# Mutating a nanobody against O-succinylbenzoic acid-CoA ligase

The target was the staphylococcal O-succinylbenzoic acid-CoA ligase, an enzyme of menaquinone biosynthesis; the sequence used may represent just one domain.

Target sequence: MVGENIYPYQIESIAKQYTTIEDALCIGIKDDVWGEVPCLYYVAQEEIQELDLKDYLEQHLAKYKVPKVYRRVQALPYTSTGKLQRNQFKS

The binder was a 125-residue nanobody.

Starting sequence: QVQLVESGGGSVQAGGSLRLSCAASGRSISDYHMAWFRQAPGKERENVAVITRLSGRTYYAESVKGRFTISRDNAKNTVYLQMNSLKPEDTAVYYCAAVRYRYGDYDEPETYDYWGQGTQVTVSS

Predicted starting complex, target first:
Amino acid sequence: MVGENIYPYQIESIAKQYTTIEDALCIGIKDDVWGEVPCLYYVAQEEIQELDLKDYLEQHLAKYKVPKVYRRVQALPYTSTGKLQRNQFKS
Amino acid sequence: QVQLVESGGGSVQAGGSLRLSCAASGRSISDYHMAWFRQAPGKERENVAVITRLSGRTYYAESVKGRFTISRDNAKNTVYLQMNSLKPEDTAVYYCAAVRYRYGDYDEPETYDYWGQGTQVTVSS
């Protein structure tokens, strides 16, 4: 079924291969039209143009997997020992 | 493709300090997330410290926080581990590790693709 956790890992893996992306997390966020859409949060030293990142992801992912929303963040919710806390990001 | 060689290990009394070096060749360390791991006899290899490739964010195992510091010098293509206030339980073989495209948590050995051969650290009481 579309919308399960299968997509976030694949999307994150491809995004992390983009040269200027240090880290990435893909989760669903609420959307007034679609109910929930994939959002890519990424860590980079500078903002990446959304069109450039979308074009890159479309080369490596089926179109329906490409995130609709892109947000640059300074950090993802890692523990102090380096484990990602995906559940804390949805709060 | 990147080769890693650790040095600076040795014997030291408890409370002492050591500085480990991980010299890289073949590729620039600026392209890699870098980490130190250690393995004591009969125990699993465990993460000690991490430094991320772009932002230089650091992570530490709870057992070494406040005592160990990871750093890097891109011009010398070298990663360091400064170990202060050493304890007998810090005795282990220390390994340098690297990964360019990370698929996992920073503290997991399986995350890293490239490994040095290790350097022994022995802390006597």

The site on the target spanned a helix bearing Ser13, Lys16 and Gln17, a strand bearing Glu22 and Asp23, and a loop running from Ala75 to Leu84. Numbering is sequential along each chain and follows no antibody scheme.

Every structure and binding effect described here was computed, not measured. Each variant was built on the best design so far, called the reference, and its mutations were kept only if it became the new reference.

## D107L

In the binder's CDR3, Asp107 formed a salt bridge with target Lys83. Checked computationally, D107L looked like a major downgrade. The variant had no reliable pose, plausibly because leucine could not pair with the lysine's charge.

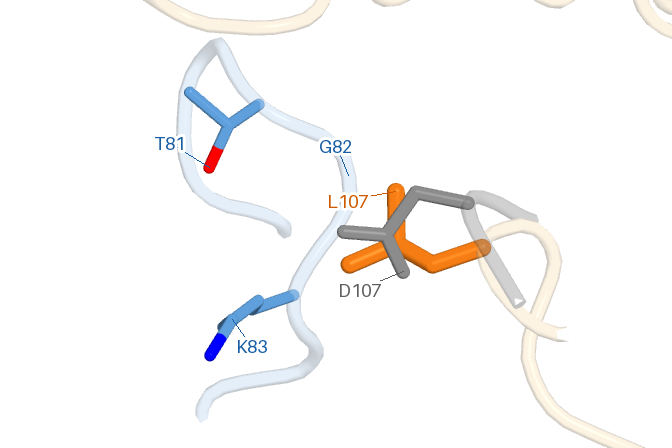
D107L beside target Thr81, Gly82 and Lys83, with the old side chain gray, the new one orange and the target's residues blue. In every panel, a dashed line is a polar contact in that particular model; the discussion ignores those that don't recur across predictions.

## Y103N

The binder's Tyr103 lay against target Ser13 and hydrogen-bonded to Gln17. The Y103N variant was predicted to bind about the same and was not kept. Asparagine hydrogen-bonded to Ser13 instead, suggesting that one polar contact on this helix could replace another.

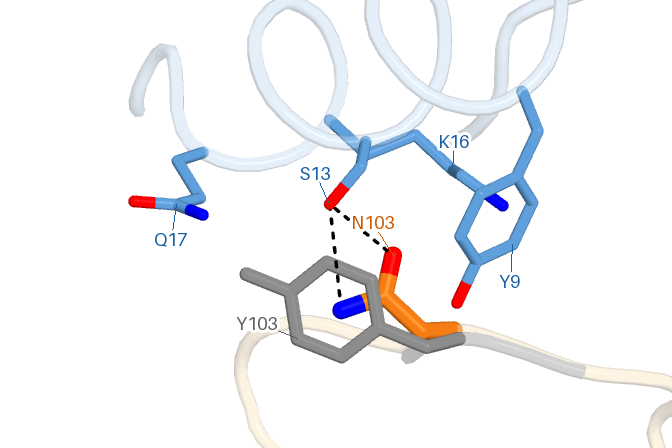
Y103N with target Ser13, Lys16 and Gln17.

## Y101R

Also in CDR3, Tyr101 rested on target Gln17. For Y101R, the computed verdict was unfavorable. Arginine still touched Gln17, and binder Tyr103 gained a hydrogen bond to target Ser13, so the contacts did not explain the decline.

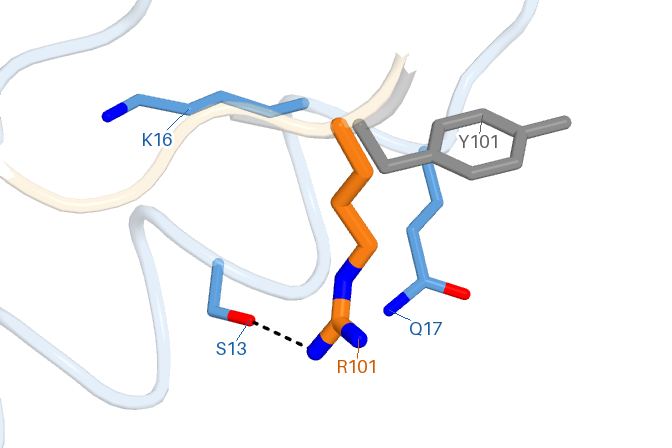
Y101R with target Ser13, Lys16 and Gln17.

## R53Y

In CDR2, Arg53 hydrogen-bonded to the target backbone at Thr19 and Ile21. Against the target, R53Y made for a far worse predicted binder. No convincing complex emerged; a rigid, neutral ring may have fitted poorly where a flexible, positive chain had been.

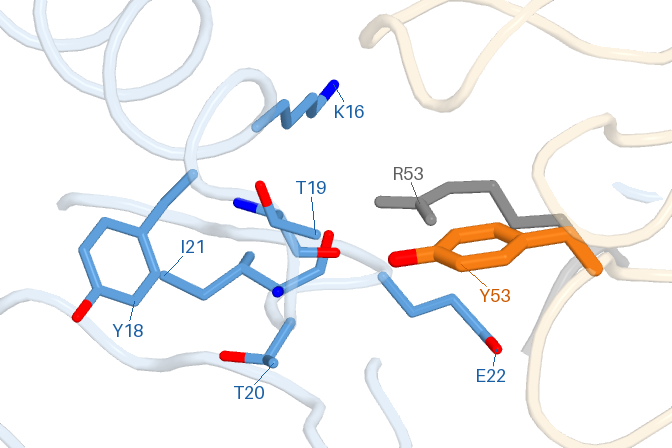
R53Y, laid onto the earlier design's pose, near target Thr19, Ile21 and Glu22.

## T52N

The binder's Thr52 hydrogen-bonded to target Glu22. With T52N in the sequence, the expected affinity was much lower, and the binding mode became uncertain. Asparagine can also donate hydrogen bonds, so the position probably required threonine's particular reach and shape.

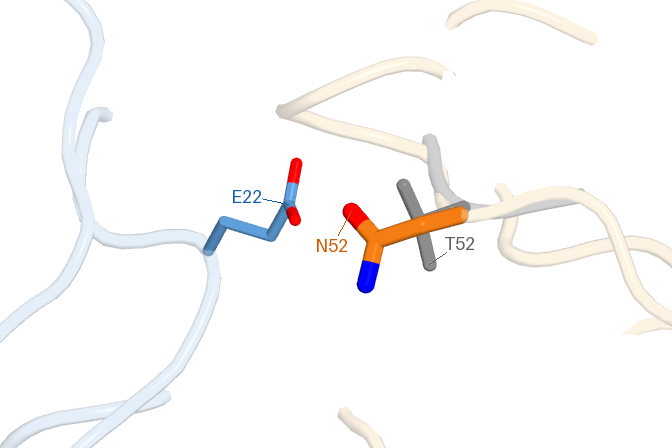
T52N, laid onto the earlier design's pose, beside target Glu22.

## Y59F

Tyr59 in CDR2 packed against target Tyr78, Ser80, Thr81 and Gly82. Introducing Y59F increased the predicted affinity, and this variant became the reference.

Phenylalanine kept that packing, while binder Arg57 gained contact with target Tyr78 and a hydrogen bond to the Leu76 backbone. The tyrosine hydroxyl had made no hydrogen bond to the target, so removing it may have spared the cost of burying an unpaired polar group.

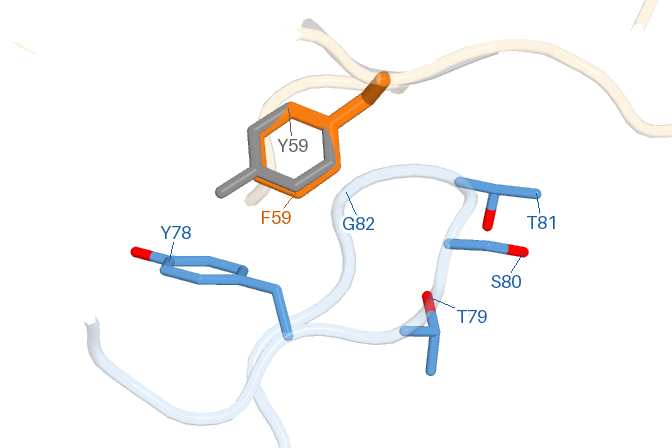
Y59F against target Tyr78, Ser80, Thr81 and Gly82.

## R102Y

The binder's Arg102 formed a salt bridge with target Asp23 and a hydrogen bond with Tyr78, but sat near the like-charged Lys16. In silico, R102Y looked like a severe downgrade. It could not be placed reliably on the target, perhaps because the large ring crowded these residues.

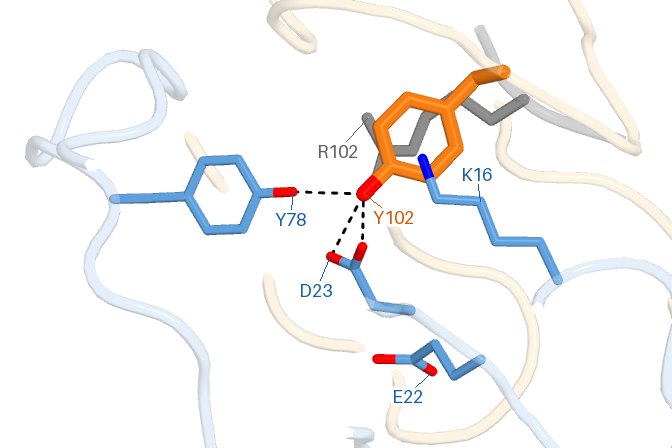
R102Y among target Lys16, Asp23 and Tyr78.

## Y106L

Tyr106 in CDR3 packed on target Tyr78 and Gly82, and its backbone hydrogen-bonded to that of Gly82. The Y106L variant was predicted to bind far more weakly and lacked a dependable pose. Although leucine is hydrophobic, it probably could not reproduce the flat ring's fit against the loop.

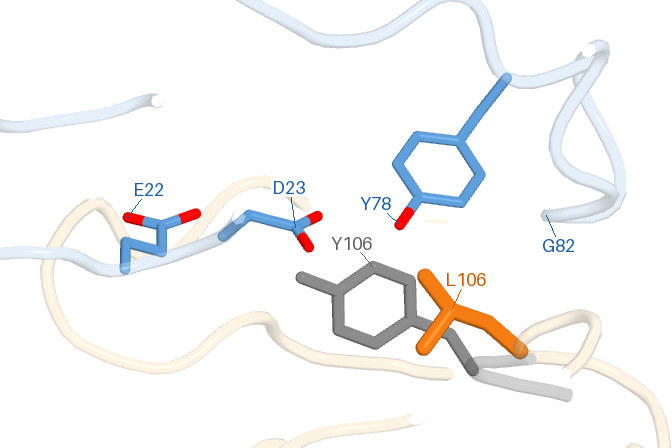
Y106L near target Asp23, Tyr78 and Gly82.

## F59W, Y101W and D107E

Binder Phe59 lay on the target's Tyr78–Gly82 stretch, Tyr101 touched Gln17, and Asp107 contacted Thr81 and paired with Lys83. For F59W, Y101W and D107E together, the modelled verdict was strongly unfavorable. No credible pose was found. Every mutation enlarged a side chain, so crowding was plausible, but none could be singled out.

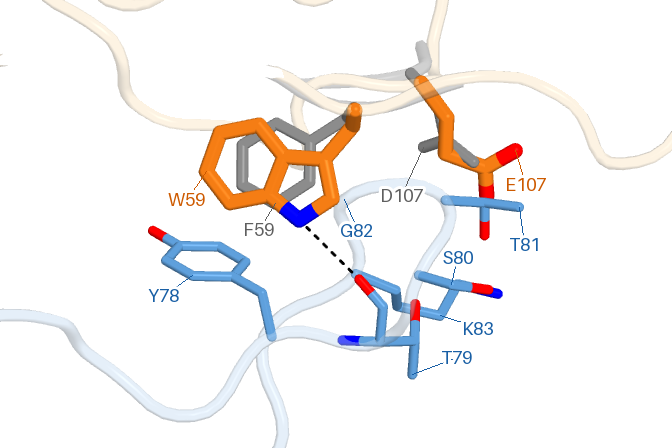
F59W and D107E with target Tyr78, Ser80, Thr81 and Lys83.

## R57K, Y101S and R102H

Binder Arg57 contacted target Leu76 and Tyr78, Tyr101 touched Gln17, and Arg102 bonded to Asp23 and Tyr78. Combined, R57K, Y101S and R102H made for an essentially unchanged predicted binder, and the reference stayed.

Lys57 only grazed target Ala75 and Leu76. However, Ser101 and the backbone of His102 hydrogen-bonded to target Lys16, and the histidine retained hydrogen bonds to Asp23 and Tyr78. Gains and losses may have cancelled, and the arginine's salt bridge appeared replaceable.

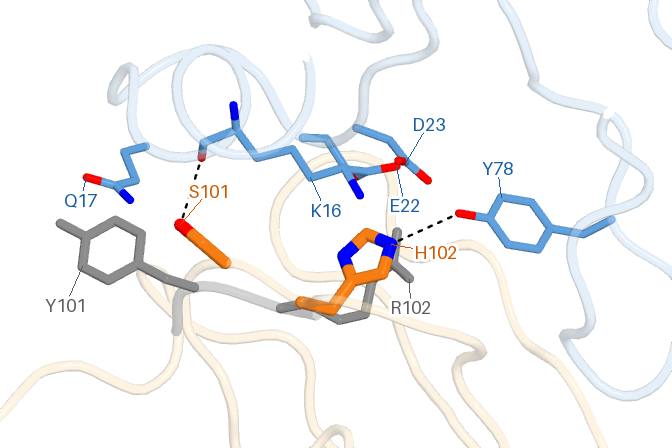
R102H and Y101S with target Lys16, Gln17, Asp23 and Tyr78.

## S55T

Ser55 in CDR2 hydrogen-bonded to target Glu22 through both backbone and side chain. Once S55T was in place, the computed affinity was higher, making this the new reference.

Threonine preserved those bonds and also packed against Glu22. Its extra methyl group probably added contact without sacrificing the hydroxyl that suited the carboxylate.

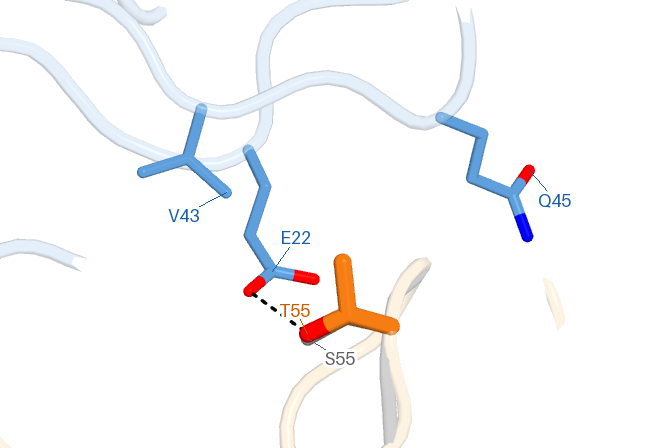
S55T with target Glu22, Val43 and Gln45.

## R53K, R102V and Y103Q

Binder Arg53 bonded to the target backbone at Thr19 and Ile21, Arg102 to Asp23 and Tyr78, and Tyr103 to Gln17. Introducing R53K, R102V and Y103Q raised the predicted affinity, and all three were carried forward.

Those bonds disappeared. Instead, Lys53 packed on target Glu22, the Val102 backbone hydrogen-bonded to Lys16, and Gln103 bonded to Ser13. Binder Arg57 also bonded to the target's Tyr78 backbone, and Tyr101 reached Lys16. Relief of the repulsion near Lys16 may have helped, although the credit belonged to the combination.

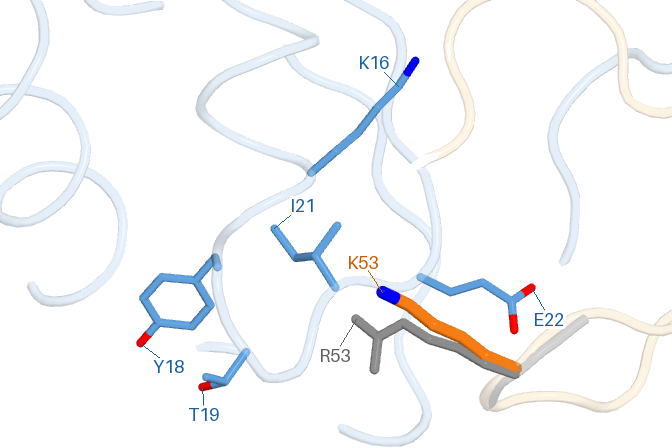
R53K with target Thr19, Ile21 and Glu22.

## V102Q, Q103N and D107W

Binder Val102 bonded through its backbone to target Lys16, Gln103 bonded to Ser13, and Asp107 paired with Lys83. On modelling, V102Q, Q103N and D107W together looked like a large step down.

Gln102 added hydrogen bonds to target Asp23 and Tyr78, but Asn103 scarcely reached Lys16, and Trp107 lay on Thr81 without a salt bridge. Binder Asp105 paired with Lys83, while Phe59 lost target Ser80 and Thr81, and Arg57 lost its bond to Tyr78. Disruption along that loop was a likely cause, consistent with D107L but not isolated here.

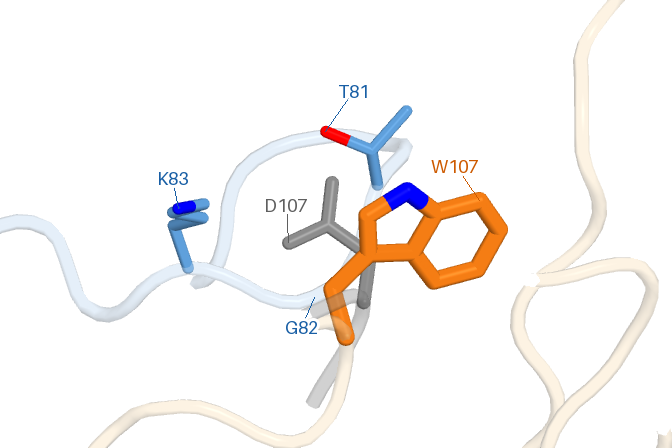
D107W beside target Thr81, Gly82 and Lys83.

## T55S, R57K and F59W

In CDR2, Thr55 engaged target Glu22, Arg57 bonded to the Leu76 and Tyr78 backbone, and Phe59 covered the adjoining loop. The variant with T55S, R57K and F59W was predicted to bind much worse.

Ser55 gave up the packing on Glu22, and Lys57 made no lasting contact. Trp59 kept its packing and bonded to the target's Thr79 backbone. Binder Glu62 and Asp107 gained contacts with the loop, but Tyr60 lost its backbone bond to target Ser80, and Leu54 lost Gln45. The larger ring may have shifted the binder, though reversing S55T probably contributed too.

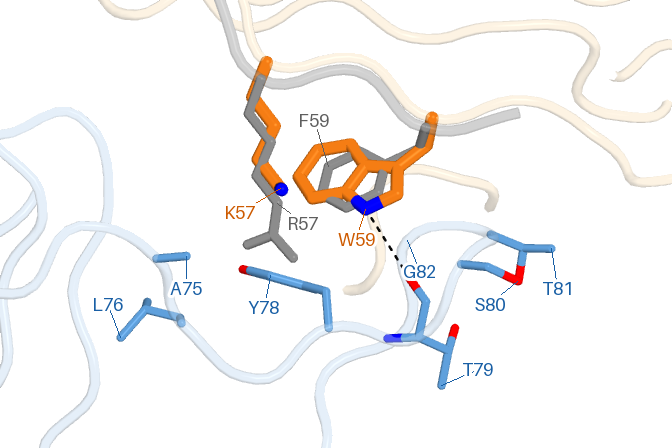
F59W and R57K along target Leu76, Tyr78, Thr79 and Ser80.

## L54V, F59P and Y106D

Binder Leu54 packed on target Thr20, Glu22 and Gln45. Phe59 and Tyr106 both lay against Tyr78 and Gly82, with Tyr106 also hydrogen-bonding to Asp23. For L54V, F59P and Y106D, the computed verdict was heavily unfavorable. No trustworthy pose remained, possibly because both rings had been removed from the target loop.

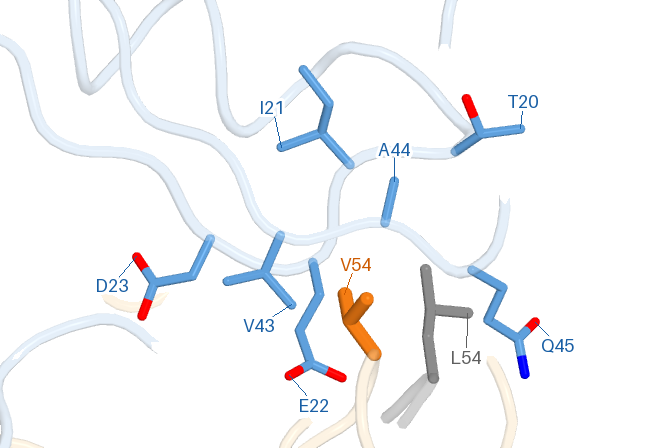
L54V, laid onto the earlier design's pose, near target Thr20, Glu22 and Gln45.

## Y106D

This variant changed only binder Tyr106, the partner of target Asp23, Tyr78 and Gly82. Alone, Y106D made for a far poorer predicted binder, again without a reliable pose. This mutation could therefore have accounted for the preceding result. As with leucine, losing the ring was the likely problem, and a negative charge near Asp23 may have compounded it.

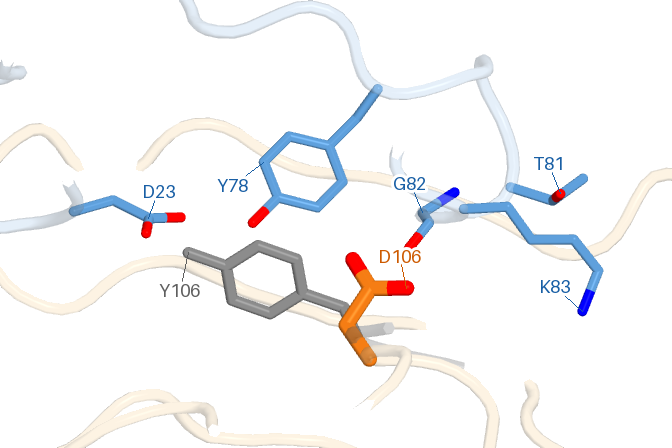
Y106D, laid onto the earlier design's pose, near target Asp23, Tyr78 and Gly82.

## L54V, F59A and Y101F

Binder Leu54 contacted target Thr20, Glu22 and Gln45, Phe59 covered the Tyr78–Gly82 stretch, and Tyr101 lay on Lys16 and Gln17. With L54V, F59A and Y101F present, the expected affinity was far lower. The complex could not be modelled with confidence. Shrinking positions 54 and 59 probably removed packing, but the individual effects were unresolved.

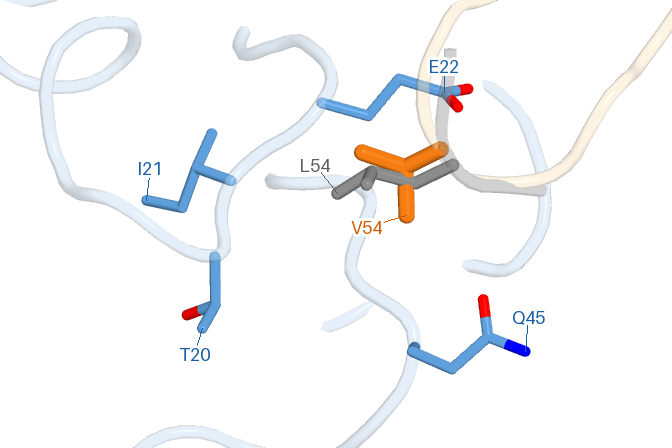
L54V with target Thr20, Ile21, Glu22 and Gln45.

## H33N, L54W and Q103Y

His33 in CDR1 packed on target Glu22 and bonded to its backbone, Leu54 touched Thr20, Glu22 and Gln45, and Gln103 bonded to Ser13. Introducing H33N, L54W and Q103Y decreased the predicted affinity.

Trp54 added contact with target Ile21, and Tyr103 packed on Ser13 and Lys16 and bonded to Gln17. However, Asn33 had no steady partner, and binder Thr52 stopped packing on Glu22. A looser hold on that glutamate may have outweighed the added aromatic surface.

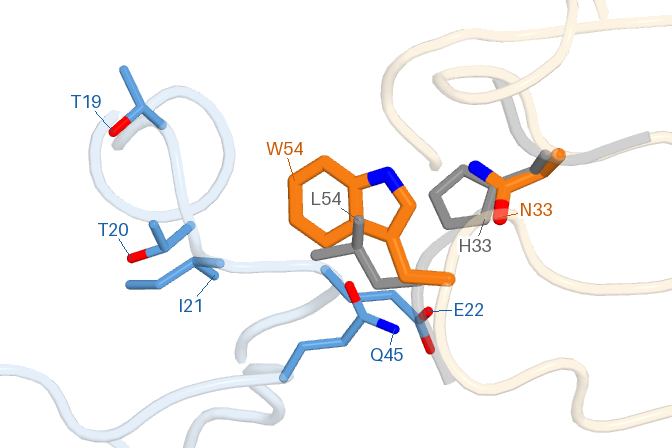
L54W and H33N near target Thr20, Ile21, Glu22 and Gln45.

## What this target wants from a binder

The best design carried R53K, S55T, Y59F, R102V and Y103Q. Its modelled interface was confident, and its predicted binding was far better than that of the starting nanobody.

Final sequence: QVQLVESGGGSVQAGGSLRLSCAASGRSISDYHMAWFRQAPGKERENVAVITKLTGRTFYAESVKGRFTISRDNAKNTVYLQMNSLKPEDTAVYYCAAVRYVQGDYDEPETYDYWGQGTQVTVSS

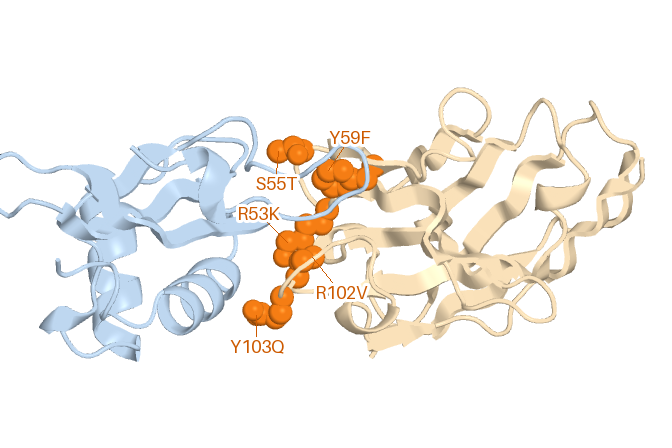
The whole final complex, with the target pale blue, the binder pale orange and side chains that differ from the start as orange spheres.

Around target Glu22, the predictions favored compact hydrogen-bond donors, namely threonines at binder positions 52 and 55, supported by His33, Lys53 and Leu54. Along the target's Leu76–Gly82 stretch, they favored Phe59 and Tyr106 for flat aromatic packing, with Arg57 reaching the backbone. Target Lys83 was best served by an acidic partner, Asp107, accompanied by Asp105 and Glu108. The target helix was more permissive: Tyr101, a small neutral residue at 102 and a polar one at 103 suited it, and a salt bridge to Asp23 was unnecessary.

The predictions argued against removing the ring at binder position 106, putting leucine at 107, asparagine at 52 or arginine at 101, and placing tyrosine at 53 or 102. Tryptophan and smaller residues at 59 also fared poorly, though only in combinations. The individual mutations that improved predicted binding were modest ones, preserving existing contacts while removing an unpaired hydroxyl or adding a methyl group.